The FlgD Ig-like domain-containing protein from unclassified bacteria offers a binder a chemically mixed site, made largely of loops. Aromatic and aliphatic side chains lie close to acidic groups, hydroxyls and exposed backbone. A binder has to cover the greasy parts while replacing the hydrogen bonds that the polar parts would otherwise make with water.

Target sequence: MMRTLSKWVILVSIVGLLGSGCKNPFKSEEPTKQRIRVLMNNEYLVDTGRYVAYWDGKNADGNYIAAGKYIVLLEAKDFNDQAYVTAEEGGKPGANNQQQVELGFYSRYALESPYPNPFKILSGVNIPFLVPQAGRVKISIYKD

Starting design, a 70-residue minibinder: NLESAAMSPEERQVVRELRKEFRRLAAEAQRTGDFQEGKRQFERPVEEKMERYPEFREALEAMLSRVKVQ

Folding the sequences together gives this model.
């Protein structure tokens, strides 16, 4: 019995997408804001499609963030973009997680609107983005 | 992640083979600029799997319907 389409879409995705936050050999000082977390650190994504990354509301030390405004920065080859998110206290751990990959044919990178926005810190926030070709992607979170 | 642990060996093989075909077609679409053709060509290997593995037809039809061109 097929419960949901997401099972097959999730199974097609690269499971290690979020778990490979390695050292960042590149350090952009363009933003002067405090970097809270590197959610994806130049991970090589082989499949083209619409990705949904998930941020669990924790900083690099594993502690929940303070309520406030944050910036999601997406960087890829010849592309960067940012989106603003507002974090509010509350929620249930992991409740919003919709991490997945949906295969598709896209002509360009894009950063789509994170959701929900505002998000409850414990519940986290989803960060959808488009990948048009195999390549490396970095997603960083900054305090606004 | 519990969903991936429930996959049979046959399901994993089908997914692996379709991802391989998808990557090939996506790269070709980037070279030609014809992304609609990429999706149309992906329908063929998916339909082949539906015929060979009728038990996966509903899931494969649903997956294919979610493949977008943009």
């Amino acid at each position: 019995m097929m419960r949901t389409l997401s099972k097959w879409v999730i199974l097609v995705s690269i499971v290690g997408l979020l778990g490979s936050g390695c050292k960042n050999p590149f350090k952009s000082e363009e933003p002067t804001k405090q970097r809270i977390r590197v959610l994806m650190n130049n991970e090589y994504l082989v499949d083209t499609g619409r990705y949904v990354a998930y941020w669990d509301g924790k900083n690099a030390d594993g502690n929940y963030i303070a309520a406030g405004k944050y910036i999601v920065l997406l960087e890829a080859k010849d592309f960067n973009d940012q989106a603003y998110v507002t974090a509010e206290e509350g929620g249930k751990p992991g409740a919003n997680n919709q991490q997945q990959v949906e295969l598709g044919f896209y002509s360009r990178y894009a950063l789509e609107s994170p959701y929900p926005n505002p998000f409850k810190i414990l519940s986290g926030v989803n960060i959808p983005f488009l990948v048009p070709q195999a390549g490396r992607v970095k997603i960083s979170i900054y305090k606004d | 992640n519990l969903e991936s642990a429930a996959m049979s060996p046959e399901e994993r093989q089908v997914v692996r083979e379709l991802r391989k075909e998808f990557r090939r077609l996506a790269a070709e679409a980037q070279r030609t600029g014809d992304f609609q053709e990429g999706k149309r060509q992906f329908e063929r290997p998916v339909e082949e799997k539906m015929e060979r593995y009728p038990e996966f037809r509903e899931a494969l039809e649903a997956m294919l319907s979610r493949v977008k061109v943009q």

Every structure and outcome here was computed, and no binding was measured. The binder had three helices and a short tail, modelled against the target's V46–T48 loop, the stretch from E102 to S107, P132 and part of the N-terminal segment. Each variant carried one or two swaps in the binder and was compared with the baseline, the best design up to that point.

## Variant 1: F22V/Q70A

F22, on the binder's first helix, lay against target T48, L103, G104 and F105. The tail residue Q70 touched target Y106 and made backbone hydrogen bonds with F105 and S107. The pair of swaps was predicted to diminish binding, and the variant could not be placed reliably. Valine probably covered too little of the ring's patch, although the tail swap may have contributed.

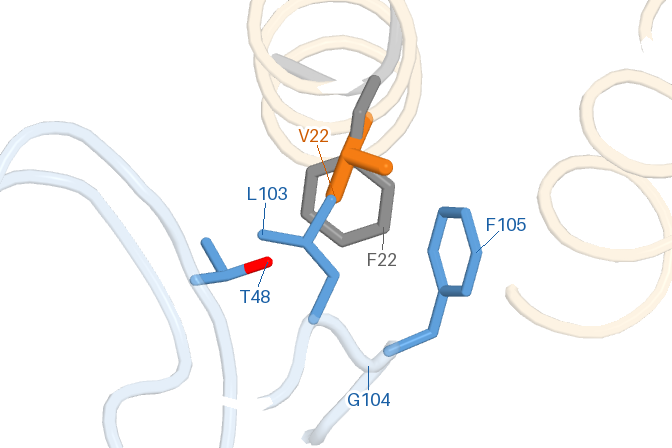
F22V laid onto the earlier pose, with the old side chain gray, the new one orange and target T48, L103, G104 and F105 blue. In every panel, a dashed line is a polar contact in that particular model; the discussion ignores those that don't recur across predictions.

## Variant 2: N1S/Q30L

The binder's N1 had no lasting target contact, while Q30, on helix 1, touched target P132 and hydrogen-bonded to the backbone of Y106 and P132. This variant was predicted to boost binding and became the baseline. L30 rested against target S107 and Q133, S1 remained free, and binder A62 lost contact with target L5. Nonpolar packing may have outweighed the lost hydrogen bonds, though neither swap was tested alone.

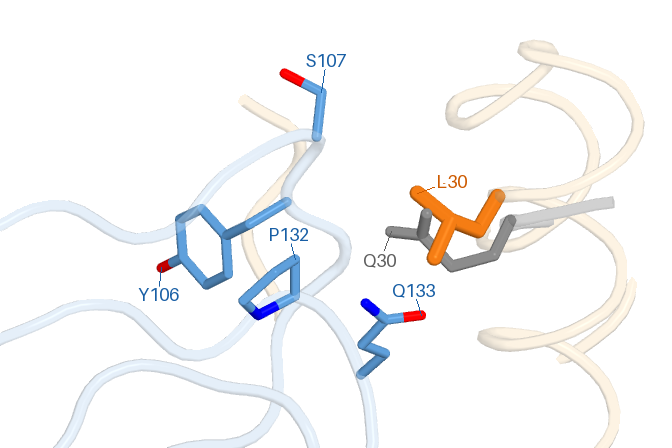
Q30L beside target Y106, S107, P132 and Q133.

## Variant 3: P45A

P45 sat in the binder's second helix without a steady target partner. Alanine there was predicted to diminish binding and left the docking uncertain. Contacts do not explain this; proline may have shaped the helix in a way that positioned its neighbors.

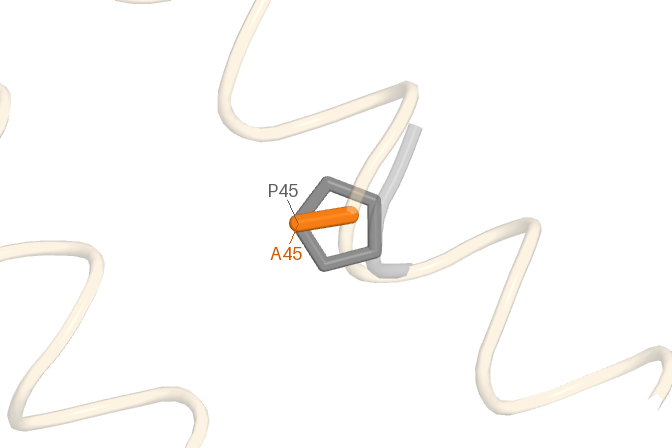
P45A, with no target residue near enough to draw.

## Variant 4: F42M/K68H

Binder F42, on helix 2, grazed target L103 and F105, and tail residue K68 shared a backbone hydrogen bond with F105. Predicted binding diminished, with no dependable structure for the complex. Histidine retains the backbone groups needed for that bond, so losing a rigid ring at 42 is one plausible cause, but the swaps could not be separated.

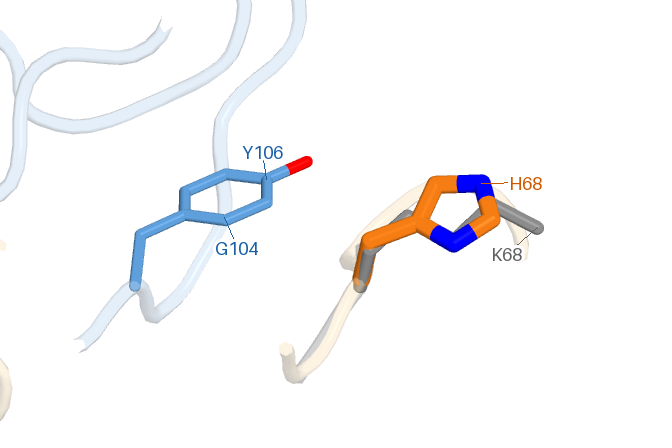
K68H near target G104 and Y106.

## Variant 5: R66Q

R66, on the binder's third helix, leaned on target E102 and formed a salt bridge with it. The swap was predicted to diminish binding, and no trustworthy pose emerged. Glutamine can hydrogen-bond but is shorter and neutral, which suggests that arginine's reach or charge mattered.

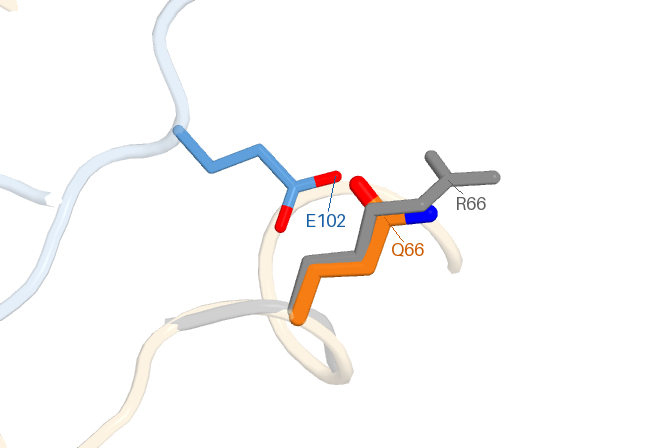
R66Q laid onto the earlier pose, beside target E102.

## Variant 6: G38E

The binder's G38, in helix 2, only brushed target F105. Glutamate was predicted to diminish binding sharply, leaving the binder without a clear position. Glycine probably made room for the target's ring, where a larger, charged side chain would intrude.

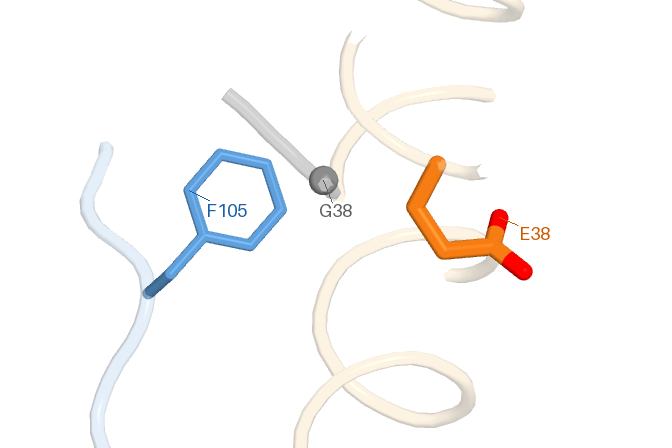
G38E laid onto the earlier pose, beside target F105.

## Variant 7: F22W

Binder F22 still covered target T48, L103, G104 and F105. With tryptophan in its place, predicted binding diminished greatly and the docking became unreliable. The double ring was probably too bulky for a space that accepted a single one.

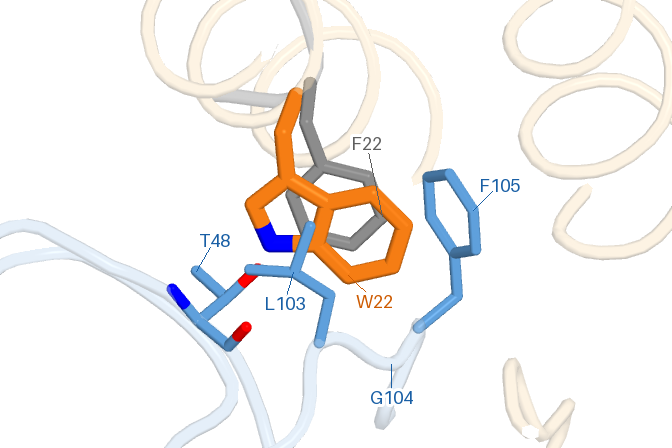
F22W laid onto the earlier pose, among target T48, L103, G104 and F105.

## Variant 8: R23N/R52E

On binder helix 1, R23 touched target V46 and made a salt bridge with D47; R52, on helix 2, had no regular partner on the target. Together the swaps were predicted to boost binding, and both entered the baseline. N23 lay against target D47 and hydrogen-bonded to it and to the backbone of V46 and T48. A short amide may suit this loop better than a long, flexible cation. E52 made no steady contact, but an indirect benefit could not be excluded.

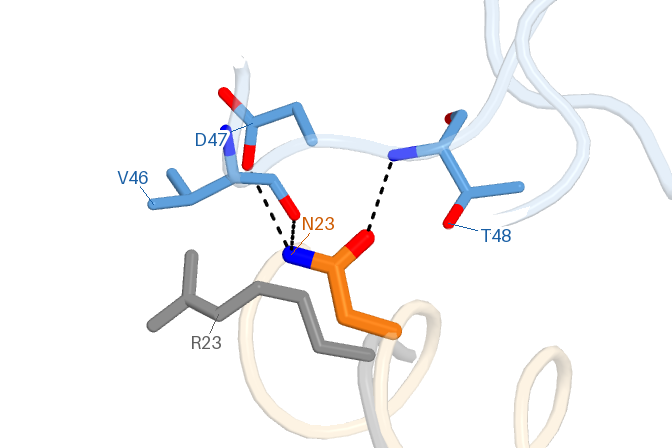
R23N beside target V46, D47 and T48.

## Variant 9: N23Y/L30H

Binder N23 held its hydrogen bonds to the target's V46–T48 loop, and L30 sat against target S107 and Q133. The variant was predicted to diminish binding substantially and could not be docked with confidence. Tyrosine is unlikely to reproduce the amide's close bonding, and histidine made position 30 more polar; either could have been responsible.

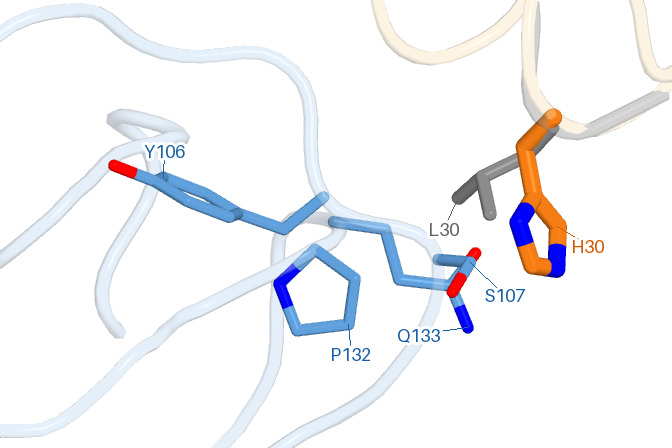
L30H laid onto the earlier pose, near target Y106, S107, P132 and Q133.

## Variant 10: N23H/L25M

Here the loop-binding N23 changed along with binder L25, which contacted target F105 from helix 1. A large drop in binding was predicted, and the pose was unresolved. Like variant 9, this one put a ring at 23, hinting that the loop preferred the compact amide, although methionine may also have fitted F105 poorly.

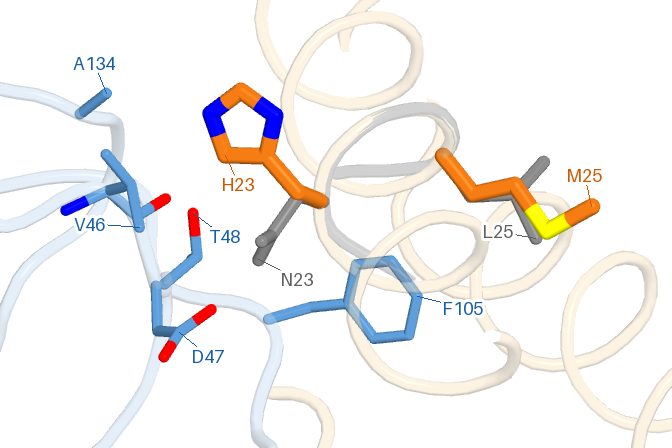
N23H/L25M laid onto the earlier pose, with target V46, D47, T48 and F105.

## Variant 11: A29E

A29, on binder helix 1, made only glancing contact with target F105. This single swap was predicted to diminish binding severely and yielded no credible complex. As at 38, glutamate probably brought bulk and charge into a tight, nonpolar space.

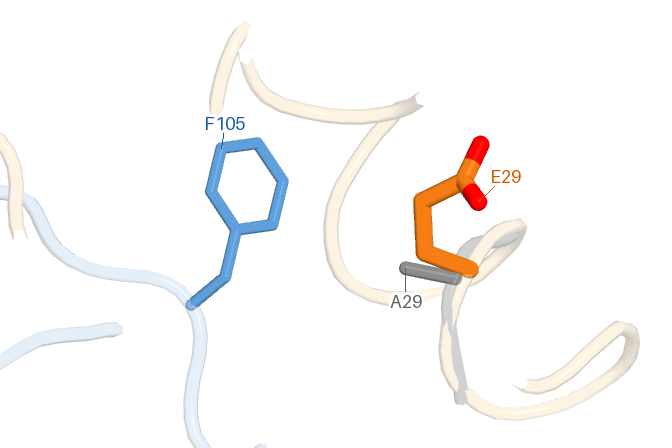
A29E laid onto the earlier pose, beside target F105.

## Variant 12: F22A/L25R

Binder F22 and L25 both touched target F105, with F22 also reaching T48, L103 and G104. Predicted binding diminished steeply, and the model could not settle on a placement. Removing one ring and setting a charge beside another could each have spoiled the enclosure around target F105.

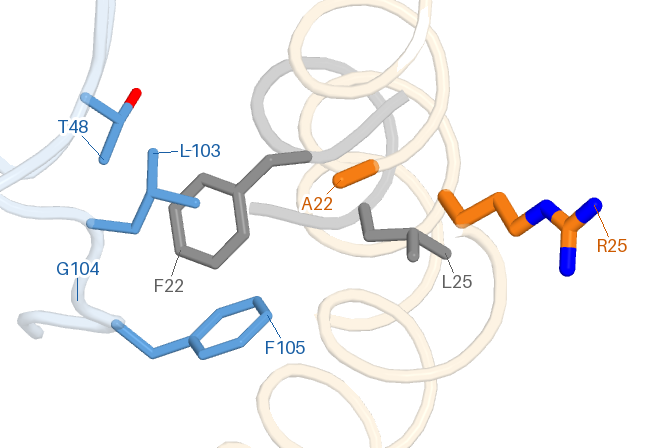
F22A/L25R laid onto the earlier pose, with target T48, L103, G104 and F105.

## Variant 13: F42W

In the current baseline, binder F42 rested on target L103. Tryptophan was predicted to leave binding about the same and was not carried forward. The pose shifted: W42 reached both L103 and F105, binder L2 met target V101 and L103, and binder V67 also met L103. This position apparently had room for a larger ring, but the added contacts brought no clear advantage.

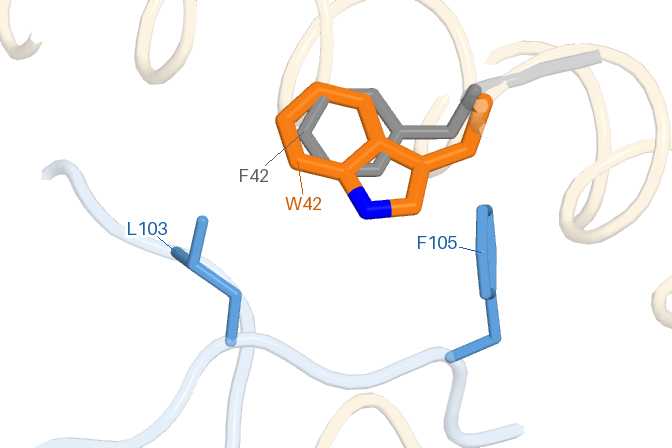
F42W with target L103 and F105, the old binder laid onto the new pose.

## Variant 14: F35Y/R66I

F35, on binder helix 2, lay across target F105, Y106 and S107, while R66 paired with target E102. These swaps were predicted to diminish binding markedly, with no reliable arrangement of the chains. Isoleucine cannot form a salt bridge, echoing variant 5, and tyrosine's hydroxyl may have added crowding.

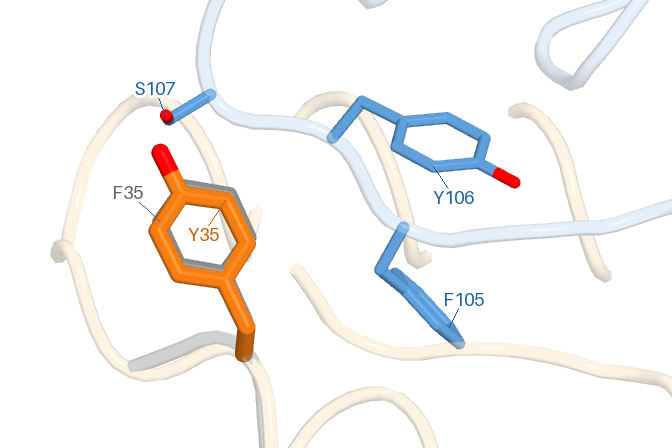
F35Y laid onto the earlier pose, near target F105, Y106 and S107.

## Variant 15: F22H

Binder F22 presented a purely nonpolar ring to target T48, L103, G104 and F105. Histidine was predicted to boost binding greatly, and the variant became the baseline. H22 kept all those contacts and added hydrogen bonds to target T48 and the backbone of G104. Binder F42, R66 and V67 gained contact with target F105, E102 and L103, respectively, while N23 lost its bond to the V46 backbone. Imidazole probably suited this spot because it fills space as a single flat ring while satisfying polar groups that phenylalanine could only cover.

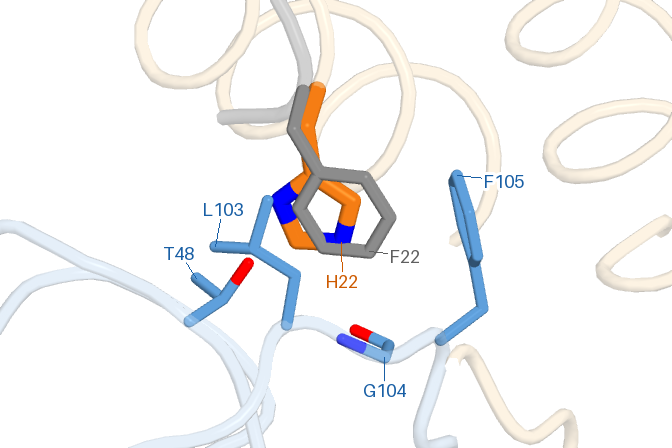
F22H among target T48, L103, G104 and F105.

## Variant 16: H22T/Q70F

Binder H22 now bridged target T48 and G104, and Q70 still touched Y106 and paired with the backbone of F105 and S107. The combination was predicted to diminish binding heavily and gave no convincing pose. Threonine is polar but probably too short to span that gap; the tail's new ring may also have interfered.

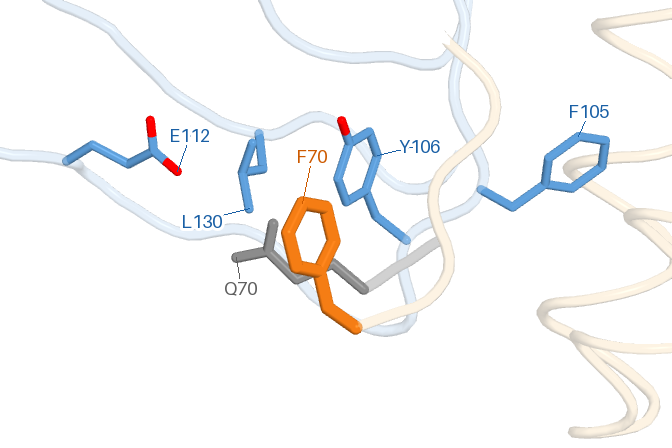
Q70F laid onto the earlier pose, near target F105, Y106, E112 and L130.

## Variant 17: R19L/G38M

R19, on binder helix 1, lay against target D47 in a salt bridge, and G38 just skimmed target F105. Binding was predicted to diminish by a wide margin, and the placement became uncertain. Leucine removed the charge pairing, while methionine, like glutamate earlier, may have crowded F105.

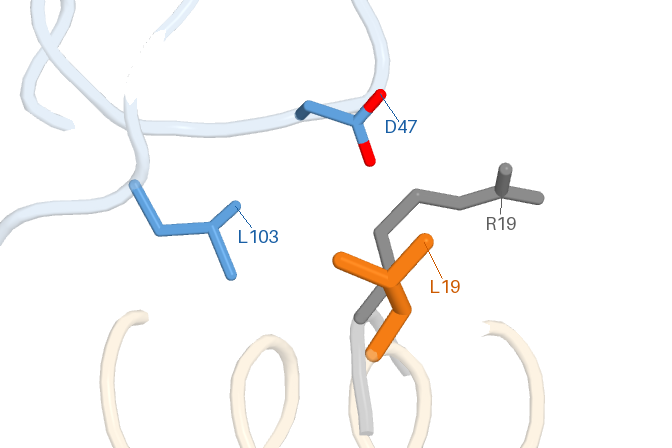
R19L laid onto the earlier pose, near target D47 and L103.

## Variant 18: L25V/K39R

Binder L25 and K39 flanked target F105 from helices 1 and 2. Changing both was predicted to diminish binding considerably. V25 and R39 still touched F105, but the pose moved, with binder E11 forming a salt bridge to target K7, and E11 and V14 meeting target W8. Altered side-chain shapes may have loosened the fit around F105, though the contacts alone do not explain the loss.

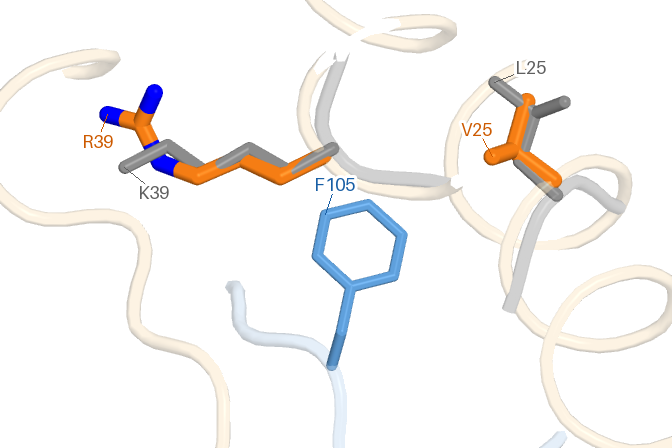
L25V/K39R around target F105, the old binder laid onto the new pose.

## Variant 19: A26I/L30I

On binder helix 1, A26 touched target T48 and F105, and L30 met target S107, P132 and Q133. The two isoleucines were predicted to diminish binding strongly. I26 kept the same partners, but I30 only grazed P132 and Q133, and binder N23 lost its hydrogen bonds to target D47 and the T48 backbone. Extra bulk at 26 may have pushed the helix outward, or the different branching at 30 may have fitted poorly.

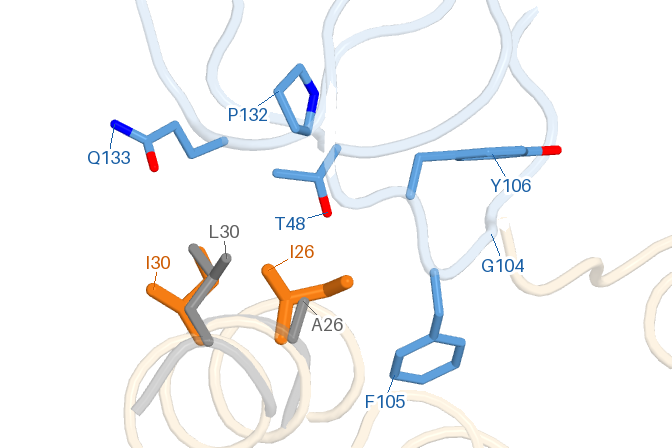
A26I/L30I near target T48, F105, P132 and Q133, the old binder laid onto the new pose.

## What the target wants

The best design was variant 15, which carried N1S/F22H/R23N/Q30L/R52E. Its interface was modelled with confidence, and its predicted binding was far stronger than that of the start.

Final sequence: SLESAAMSPEERQVVRELRKEHNRLAAEALRTGDFQEGKRQFERPVEEKMEEYPEFREALEAMLSRVKVQ

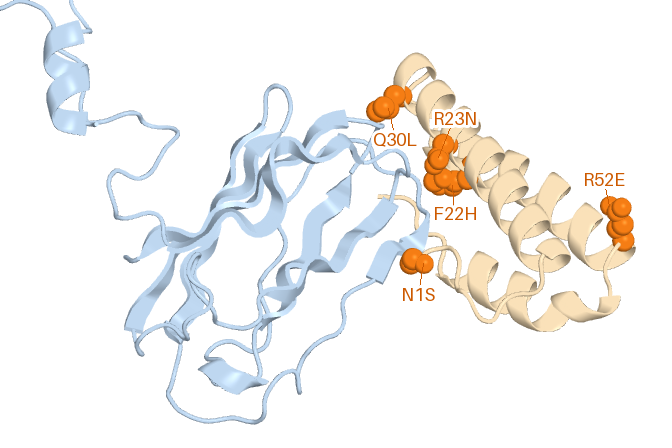
The final complex, with the target pale blue, the binder pale orange and side chains that differ from the start as orange spheres.

The predictions favored a snug enclosure for target F105, built from binder H22, L25, A26, F35, K39, F42, V67 and V69, with small residues at 29 and 38. The clearest single gain was histidine at 22, combining ring packing with hydrogen bonds to target T48 and G104. Position 42 accepted either phenylalanine or tryptophan.

Around that center, the predictions favored arginines at binder positions 19 and 66 for target D47 and E102, a short amide at 23 for D47 and T48, and leucine at 30 against S107, P132 and Q133. The support for 19, 23 and 30 came only from paired swaps. The tail's K68 and Q70 added backbone hydrogen bonds to target F105 and S107.

The predictions disfavored glutamate beside target F105, an oversized ring at binder position 22, removal of P45 and loss of the E102 salt bridge. Paired swaps also argued against small side chains at 22 and rings at 23.